A patch of exposed nonpolar side chains, interspersed with amide and acid groups, poses a double problem for a binder. It has to cover the greasy surface while offering the polar groups something in exchange for the water they lose. Such a patch, made of helices and loops, was the site on this target, a CdiI immunity protein domain-containing protein from Actinomycetes. All structures and binding effects described here were predicted by computation, and none was measured at the bench.

The target sequence was: MTADPRAELLAVFDDLRALLSQPDNDFSWSSWFGADDALAEVDEISAAIRAARTAADLPKFEIRSLFVPTGPVQEVSLSSGWGARFLTLADRCDAALEATS

The starting design, a 92-residue minibinder, was: NPIVTRVHARILQLAAEAARVGTLAAEVQMIKDAIDVIEDGIEEAEDEIGVETDGEDLADHQQALADLQDYELVYRWRLRKYEAAYAEELAQ

In silico complex, binder last:
Amino acid sequence: MTADPRAELLAVFDDLRALLSQPDNDFSWSSWFGADDALAEVDEISAAIRAARTAADLPKFEIRSLFVPTGPVQEVSLSSGWGARFLTLADRCDAALEATS
Amino acid sequence: NPIVTRVHARILQLAAEAARVGTLAAEVQMIKDAIDVIEDGIEEAEDEIGVETDGEDLADHQQALADLQDYELVYRWRLRKYEAAYAEELAQ
């Protein structure tokens, strides 16, 4: 397990940001209005992760809500063809969140 | 493709109901029900492929089938993870 789950969460969100930045993503089935909307939410959550001083400060509800089954990341990944990468990100995210508890 | 669109809309309805209940058990059941919806869509796409004679419409149905098969793989992976979490919850 990593020595710093916050650092792992930030790494997951960096990788997610890169995937959502790809020009060929299809956002039409997501709650996001497009790439700018998706990146704004990812950046807001990343900033909250960086600002957290303790595990209790982490924006865990917002993180989990992003990655739930039928959530916006899963749906964009399926409509955009990177479902396998999504599964890897979701597993990493879950592991990091578990390490904080 | 209208098959994929209907599958997606149905899954969103199931997800909204599961979110209202808010338990891990409801989430697991929602994923199982979503897989059933996807499998029904796969069967429908296979049926359309079997009777379609227009080349462009055939290719569209074949793409829908491939998309639904990818959907099922993702949902089955998520199901295994969520079932394991629920089984652990019951053991405690």
């Amino acid at each position: 397990m990593t020595a710093d789950p916050r650092a792992e969460l930030l790494a997951v969100f960096d990788d997610l940001r890169a995937l959502l930045s790809q020009p060929d993503n299809d956002f039409s089935w997501s709650s996001w209005f497009g790439a700018d909307d998706a990146l704004a939410e990812v950046d807001e959550i990343s900033a909250a992760i960086r600002a957290a001083r303790t595990a209790a400060d982490l924006p865990k509800f917002e993180i989990r809500s992003l990655f739930v089954p039928t959530g916006p990341v899963q749906e964009v990944s399926l409509s955009s063809g990177w479902g396998a990468r999504f599964l890897t990100l979701a597993d990493r995210c879950d592991a990091a969140l578990e390490a904080t508890s | 493709n209208p098959i994929v669109t209907r599958v997606h809309a149905r899954i969103l309805q199931l997800a909204a109901e599961a979110a209202r209940v808010g338990t891990l058990a409801a989430e697991v059941q929602m994923i199982k029900d979503a897989i059933d919806v996807i499998e029904d869509g796969i069967e429908e796409a296979e049926d359309e492929i079997g009777v379609e004679t227009d080349g462009e419409d055939l290719a569209d149905h074949q793409q829908a089938l491939a998309d639904l098969q990818d959907y099922e793989l993702v949902y089955r992976w998520r199901l295994r993870k969520y079932e394991a979490a629920y089984a652990e919850e019951l053991a405690q």

The binder's third helix supplied most of the contacts, running from Y71 beside target W29 and L78 to K81 beside target D91. Its first helix met target W29, T70 and E75, and its second touched the target loop at P69 and T70. This was the first working design, and each candidate was built from, and compared with, the working design of the moment. Edits always refer to the binder.

The first candidate combined A15T and Y71T, and the predicted effect was strongly negative. Binder A15, on the first helix, had rested against target T70, while Y71 had covered target W29 and L78. The candidate could not be placed on the target with confidence. Threonine may have crowded the first site and fallen short at the second, but the two effects could not be separated.

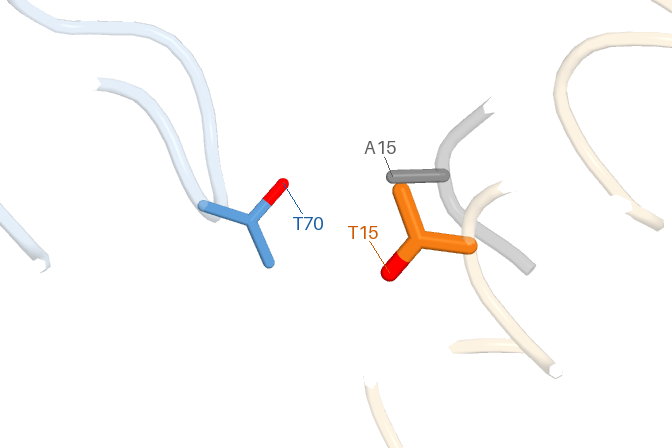
Binder edit A15T beside target T70, with the old side chain in gray, the new one in orange and the target in blue. Here and below, any dashes link polar atoms that lie close in one sampled model; the discussion ignores those that don't recur across predictions.

H8D with I31F came out far behind in the prediction. Binder H8 had lain against target W29 and formed hydrogen bonds to its backbone and to target E75, and I31, on the second helix, had touched target P69. No reliable arrangement emerged for the new residues. A short, negative aspartate facing a glutamate was a plausible cause, although it was not tested alone.

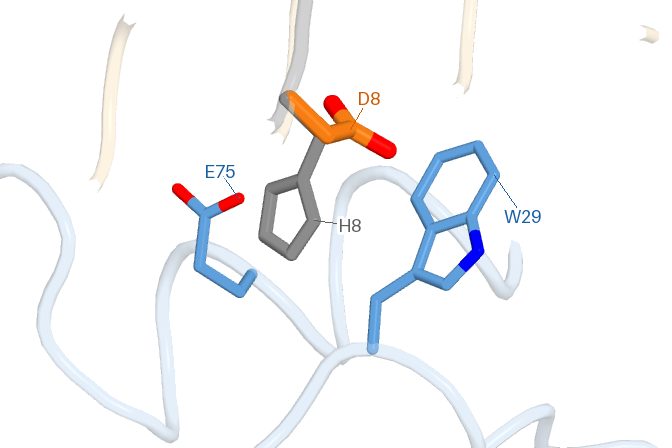
H8D near target W29 and E75, with the candidate laid onto the working design's pose.

The pair V4Y and R78L was computed to be unfavorable. Binder V4 had contacted target W29. R78 had stretched across target P69, F86 and L87, hydrogen bonding to target Q74 and the backbone of F67. Leucine's side chain can make neither bond, which may have contributed, but the resulting complex was too uncertain to show it.

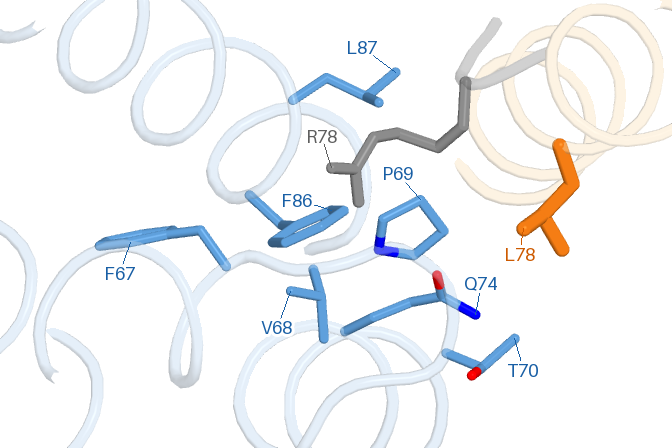
R78L among target F67, V68, P69, T70, Q74, F86 and L87.

A15V, made alone, was predicted to be damaging. Alanine had offered just a methyl group to target T70, and with valine the binder had no dependable placement. A side chain branched so near the backbone may have been too wide for this spot, and valine is also less comfortable than alanine in a helix.

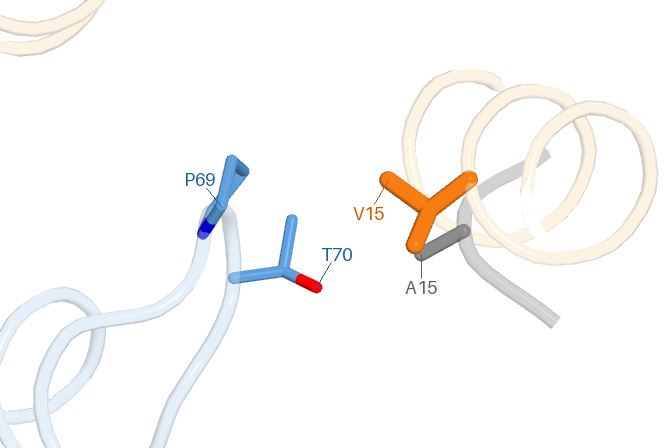
A15V next to target P69 and T70.

For E27N, the predicted effect was negative. Binder E27, on the second helix, had only grazed target P69, yet replacing it with a shorter, neutral amide left the binding geometry in doubt. So faint a contact did not explain the result.

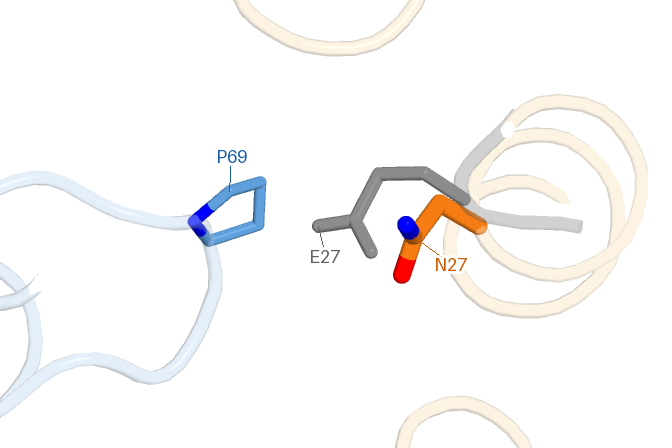
E27N beside target P69.

The candidate carrying Y71N and Y82F came out behind in the prediction. These third-helix tyrosines had met different parts of the target, Y71 at W29 and L78, and Y82 at P69. New contacts could not be assigned with confidence. Losing a whole ring at 71 seemed a likelier cost than losing a hydroxyl at 82, though either could have mattered.

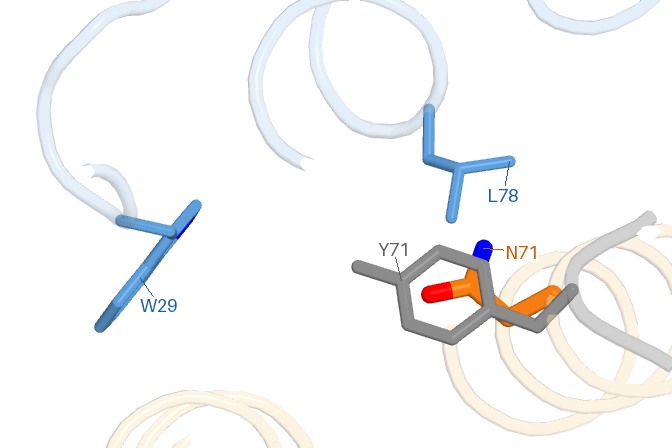
Y71N with target W29 and L78.

D70Q together with V74P was computed to be highly unfavorable. Binder D70 had merely brushed target L78, but V74 had nestled among target Q74, L78, G83, F86 and L87. The candidate found no convincing fit. Proline lacks the backbone hydrogen that a helix uses for bonding, so it may have distorted the third helix in the middle of the interface.

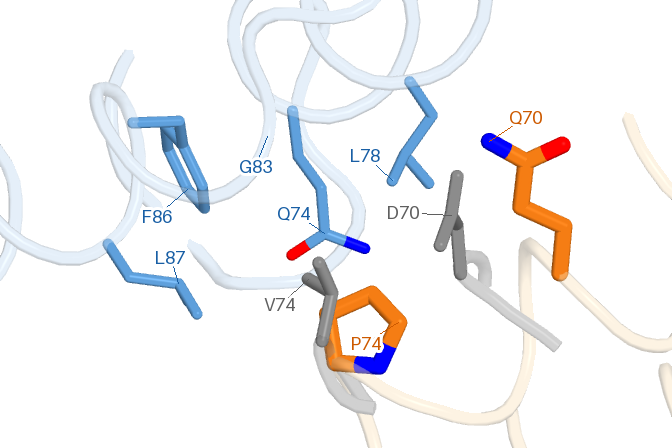
V74P and D70Q facing target Q74, L78, G83, F86 and L87.

V4L and I31V, made together, had a negative predicted effect. The original side chains had touched target W29 and P69, respectively, and where the new ones lay was uncertain. Both edits preserved nonpolar character, one adding a carbon and the other removing one, which suggested that shape mattered at one or both positions.

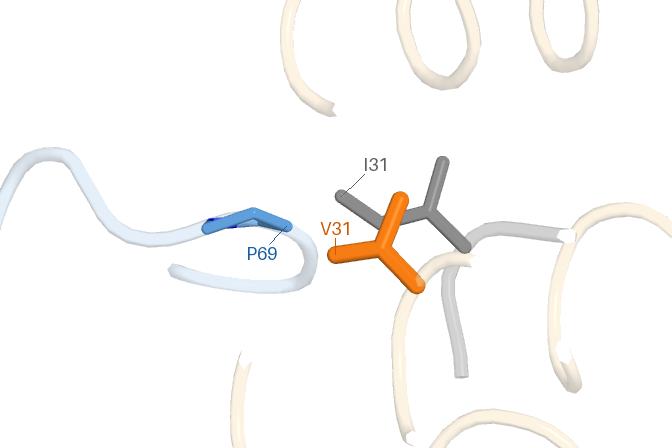
I31V beside target P69.

Combining E27Y with Y75R was predicted to be severely damaging. Binder E27 had scarcely reached target P69, whereas Y75 had leaned on target T70 and hydrogen bonded to target Q74 and E75. No trustworthy complex resulted. Arginine might look like a good partner for a nearby glutamate, but its flexible chain perhaps could not replace a flat ring with a firmly positioned hydroxyl.

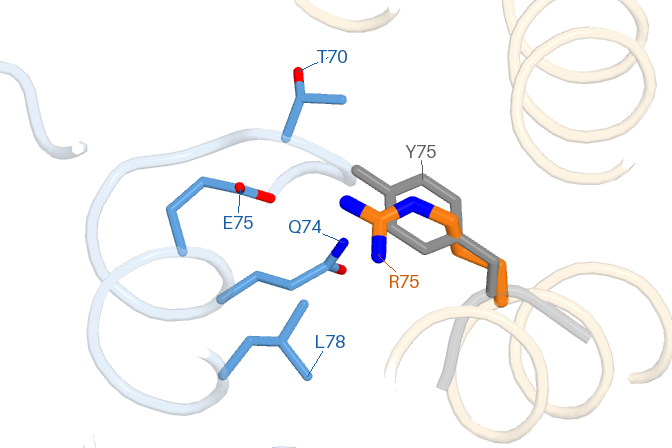
Y75R near target T70, Q74, E75 and L78, with the candidate superimposed on the working design's pose.

V4F with E27P was computed to be unfavorable. Binder V4's contact with target W29 and E27's light touch on target P69 gave way to an unresolved placement. Phenylalanine could in principle pair with the tryptophan ring, but a proline in the second helix may have obscured any such benefit.

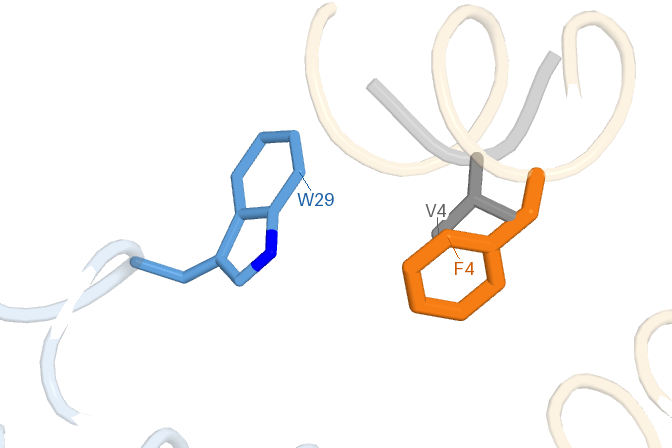
V4F beside target W29.

The single edit W77Y came out ahead in the prediction. On the third helix, tryptophan had lain against target L87 and hydrogen bonded to target D91. Tyrosine kept both interactions and also settled against D91 itself, so its slimmer ring and terminal hydroxyl may have better suited this boundary between nonpolar and acidic surface. W77Y was carried into the working design.

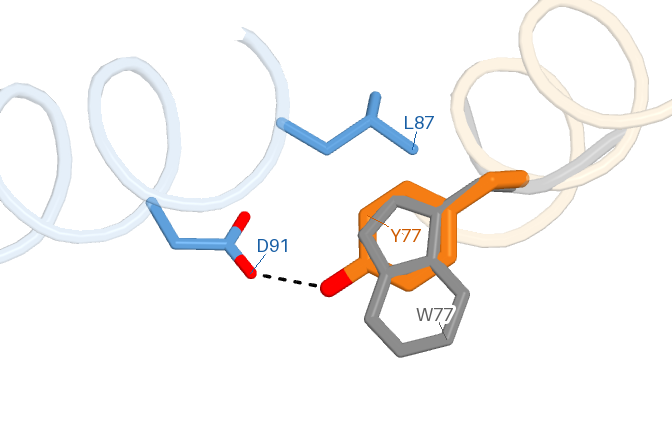
W77Y with target L87 and D91.

On that new background, I11V and K81R had a negative predicted effect. Binder position 11, on the first helix, stayed in marginal contact with target T70, and arginine retained lysine's salt bridge to target D91. Elsewhere, target W29 lost binder T5, its neighbor in the working design, and picked up V4 and Y71. These shifts offered no clear reason for the decline.

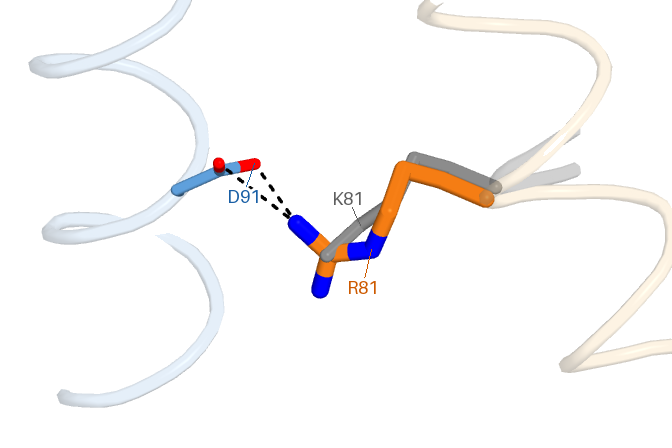
K81R opposite target D91.

E27F plus Y75N was predicted to be damaging. Binder F27 made no lasting contact where glutamate had skimmed target P69. Y75 had been covering target T70 and L78 and hydrogen bonding to target E75, while asparagine only just reached target Q74. Binder V4 and Y71 gained contact with target W29 as T5 lost it, and Y71 also met target E75, but this apparently did not make up for the missing ring.

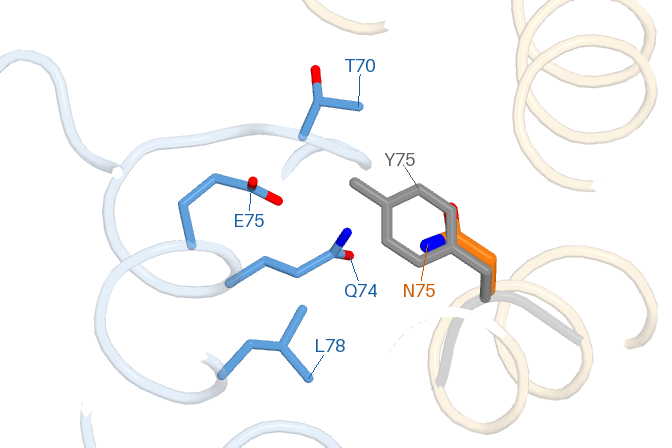
Y75N among target T70, Q74, E75 and L78.

With A15R and Y71L, the next candidate came out far behind in the prediction. Binder A15 had sat against target T70 and Y71 against target L78, and the edited binder could not be positioned reliably. Arginine was the third larger residue to appear at 15 in a losing candidate, consistent with limited room there, although leucine at 71 may have shared the blame.

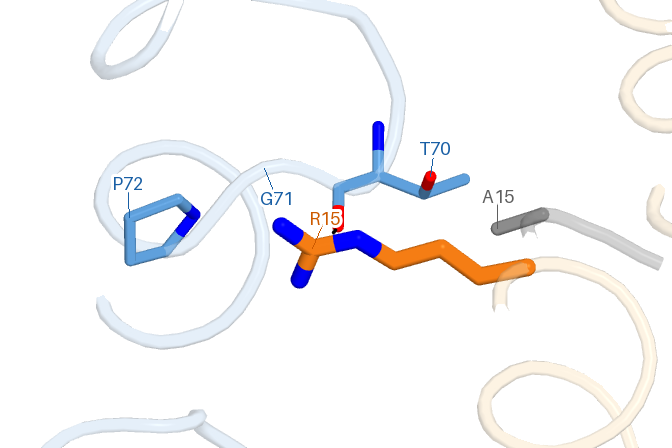
A15R beside target T70, G71 and P72.

The predicted effect of D70E with V74Q was strongly negative. Binder D70 had been at the fringe of target L78, and V74 had been enclosed by target Q74, L78, G83 and L87. No well-defined complex remained. Putting a longer, polar side chain into that mostly nonpolar hollow probably cost more than lengthening the acid at the edge.

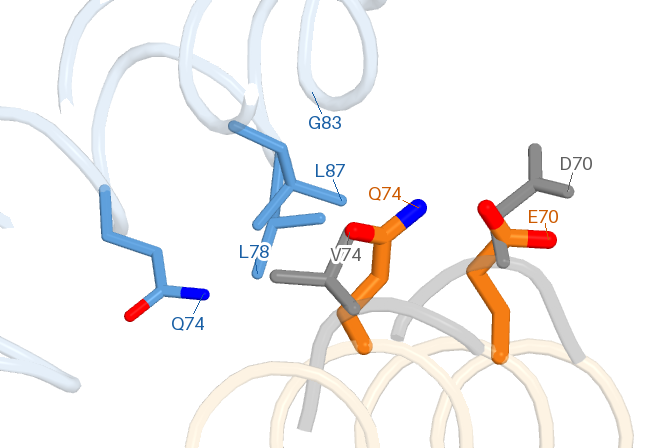
Binder edits V74Q and D70E facing target Q74, L78, G83 and L87.

Y71F alone was computed to be unfavorable. The ring kept its contact with target L78 and added target W29, where binder V4 also replaced T5. However, binder Y75 lost its hydrogen bond to target E75. Since the edit removed only a hydroxyl, that group seemed to matter, perhaps by influencing how the neighboring polar groups lined up.

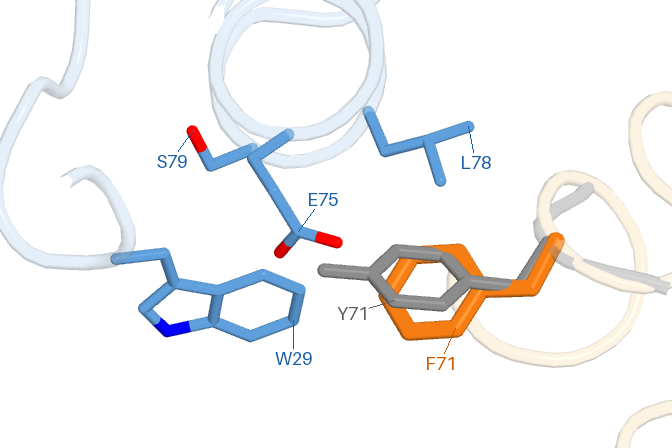
Y71F with target W29, E75, L78 and S79.

L12M with D70N was predicted to be advantageous. Binder L12, on the first helix, had made no consistent contact, but the longer, more flexible methionine reached target T70 and E75. N70 touched target L78 as lightly as aspartate had, and binder V4 gained contact with target W29. The benefit could have come from the new packing, from removing a negative charge near an acidic target, or from both. The two edits joined the working design.

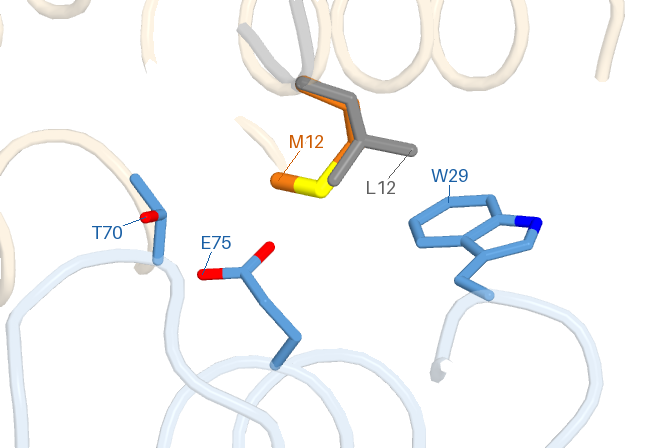
L12M near target W29, T70 and E75.

I31F paired with R78W came out far ahead in the prediction, and both edits were kept. Binder F31 lay against target P69, as isoleucine had. W78 gave up arginine's hydrogen bond to the target F67 backbone and its contact with target L87, but retained target P69 and F86, added V68, and still hydrogen bonded to target Q74. Elsewhere, binder L73 met target A84 and L87, and K81 gained a salt bridge to target D94. Binder M12 lost contact with target E75, as did A15 and M30 with target T70.

Tryptophan offers a broad nonpolar face along with a hydrogen bond donor, which the leucine tried earlier lacked, and this may have suited the site. Still, neither edit was tested alone. I31F had also appeared with H8D in a candidate that fell far behind, a reminder that a pair's outcome need not describe each member.

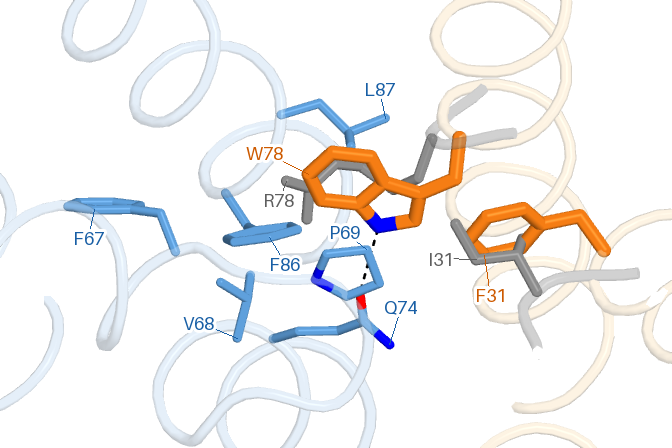
R78W and I31F with target F67, V68, P69, Q74, F86 and L87.

That candidate was the best design overall. It carried L12M, I31F, D70N, W77Y and R78W, had a confidently modelled interface, and stood far ahead of the start in the prediction.

Its sequence was: NPIVTRVHARIMQLAAEAARVGTLAAEVQMFKDAIDVIEDGIEEAEDEIGVETDGEDLADHQQALADLQNYELVYRYWLRKYEAAYAEELAQ

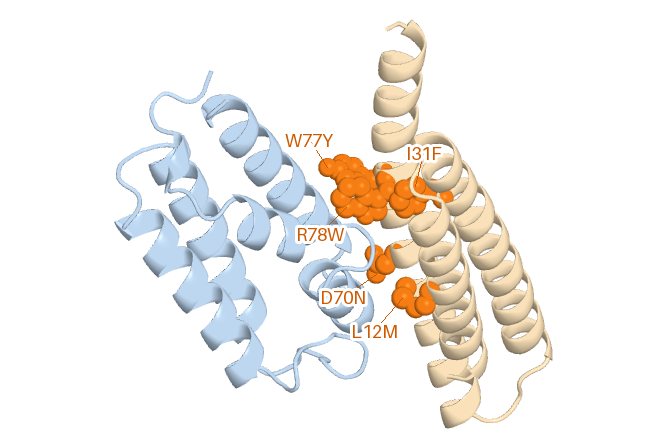
The whole final complex, with the target in pale blue, the binder in pale orange and the side chains that differ from the start as orange spheres.

Taken together, the predictions favored a binder whose third helix carried the interface, with a compact nonpolar valine at 74 in the hollow formed by target Q74, L78, G83, F86 and L87. Around it they favored aromatic residues bearing a polar group: Y71 on target L78, Y75 bonded to target Q74, Y77 spanning target L87 and D91, and W78 against target V68, P69 and F86. Binder K81 supplied a positive charge for target D91 and D94, while F31 and Y82 met target P69. On the first helix, V4, T5 and H8 covered target W29, H8 bonded to target E75, and M12 reached target T70. Support for M12, F31, N70 and W78 came only from paired edits.

The clearest things to avoid, because single edits isolated their predicted cost, were valine at binder position 15, asparagine at 27 and removal of the hydroxyl at 71. With less certainty, the predictions also argued against prolines within the helices, an acid at 8, a longer polar residue at 74 and loss of the ring at 75. What they favored overall was close coverage of the target's nonpolar surface by side chains that could also hydrogen bond to the amide and acids beside it.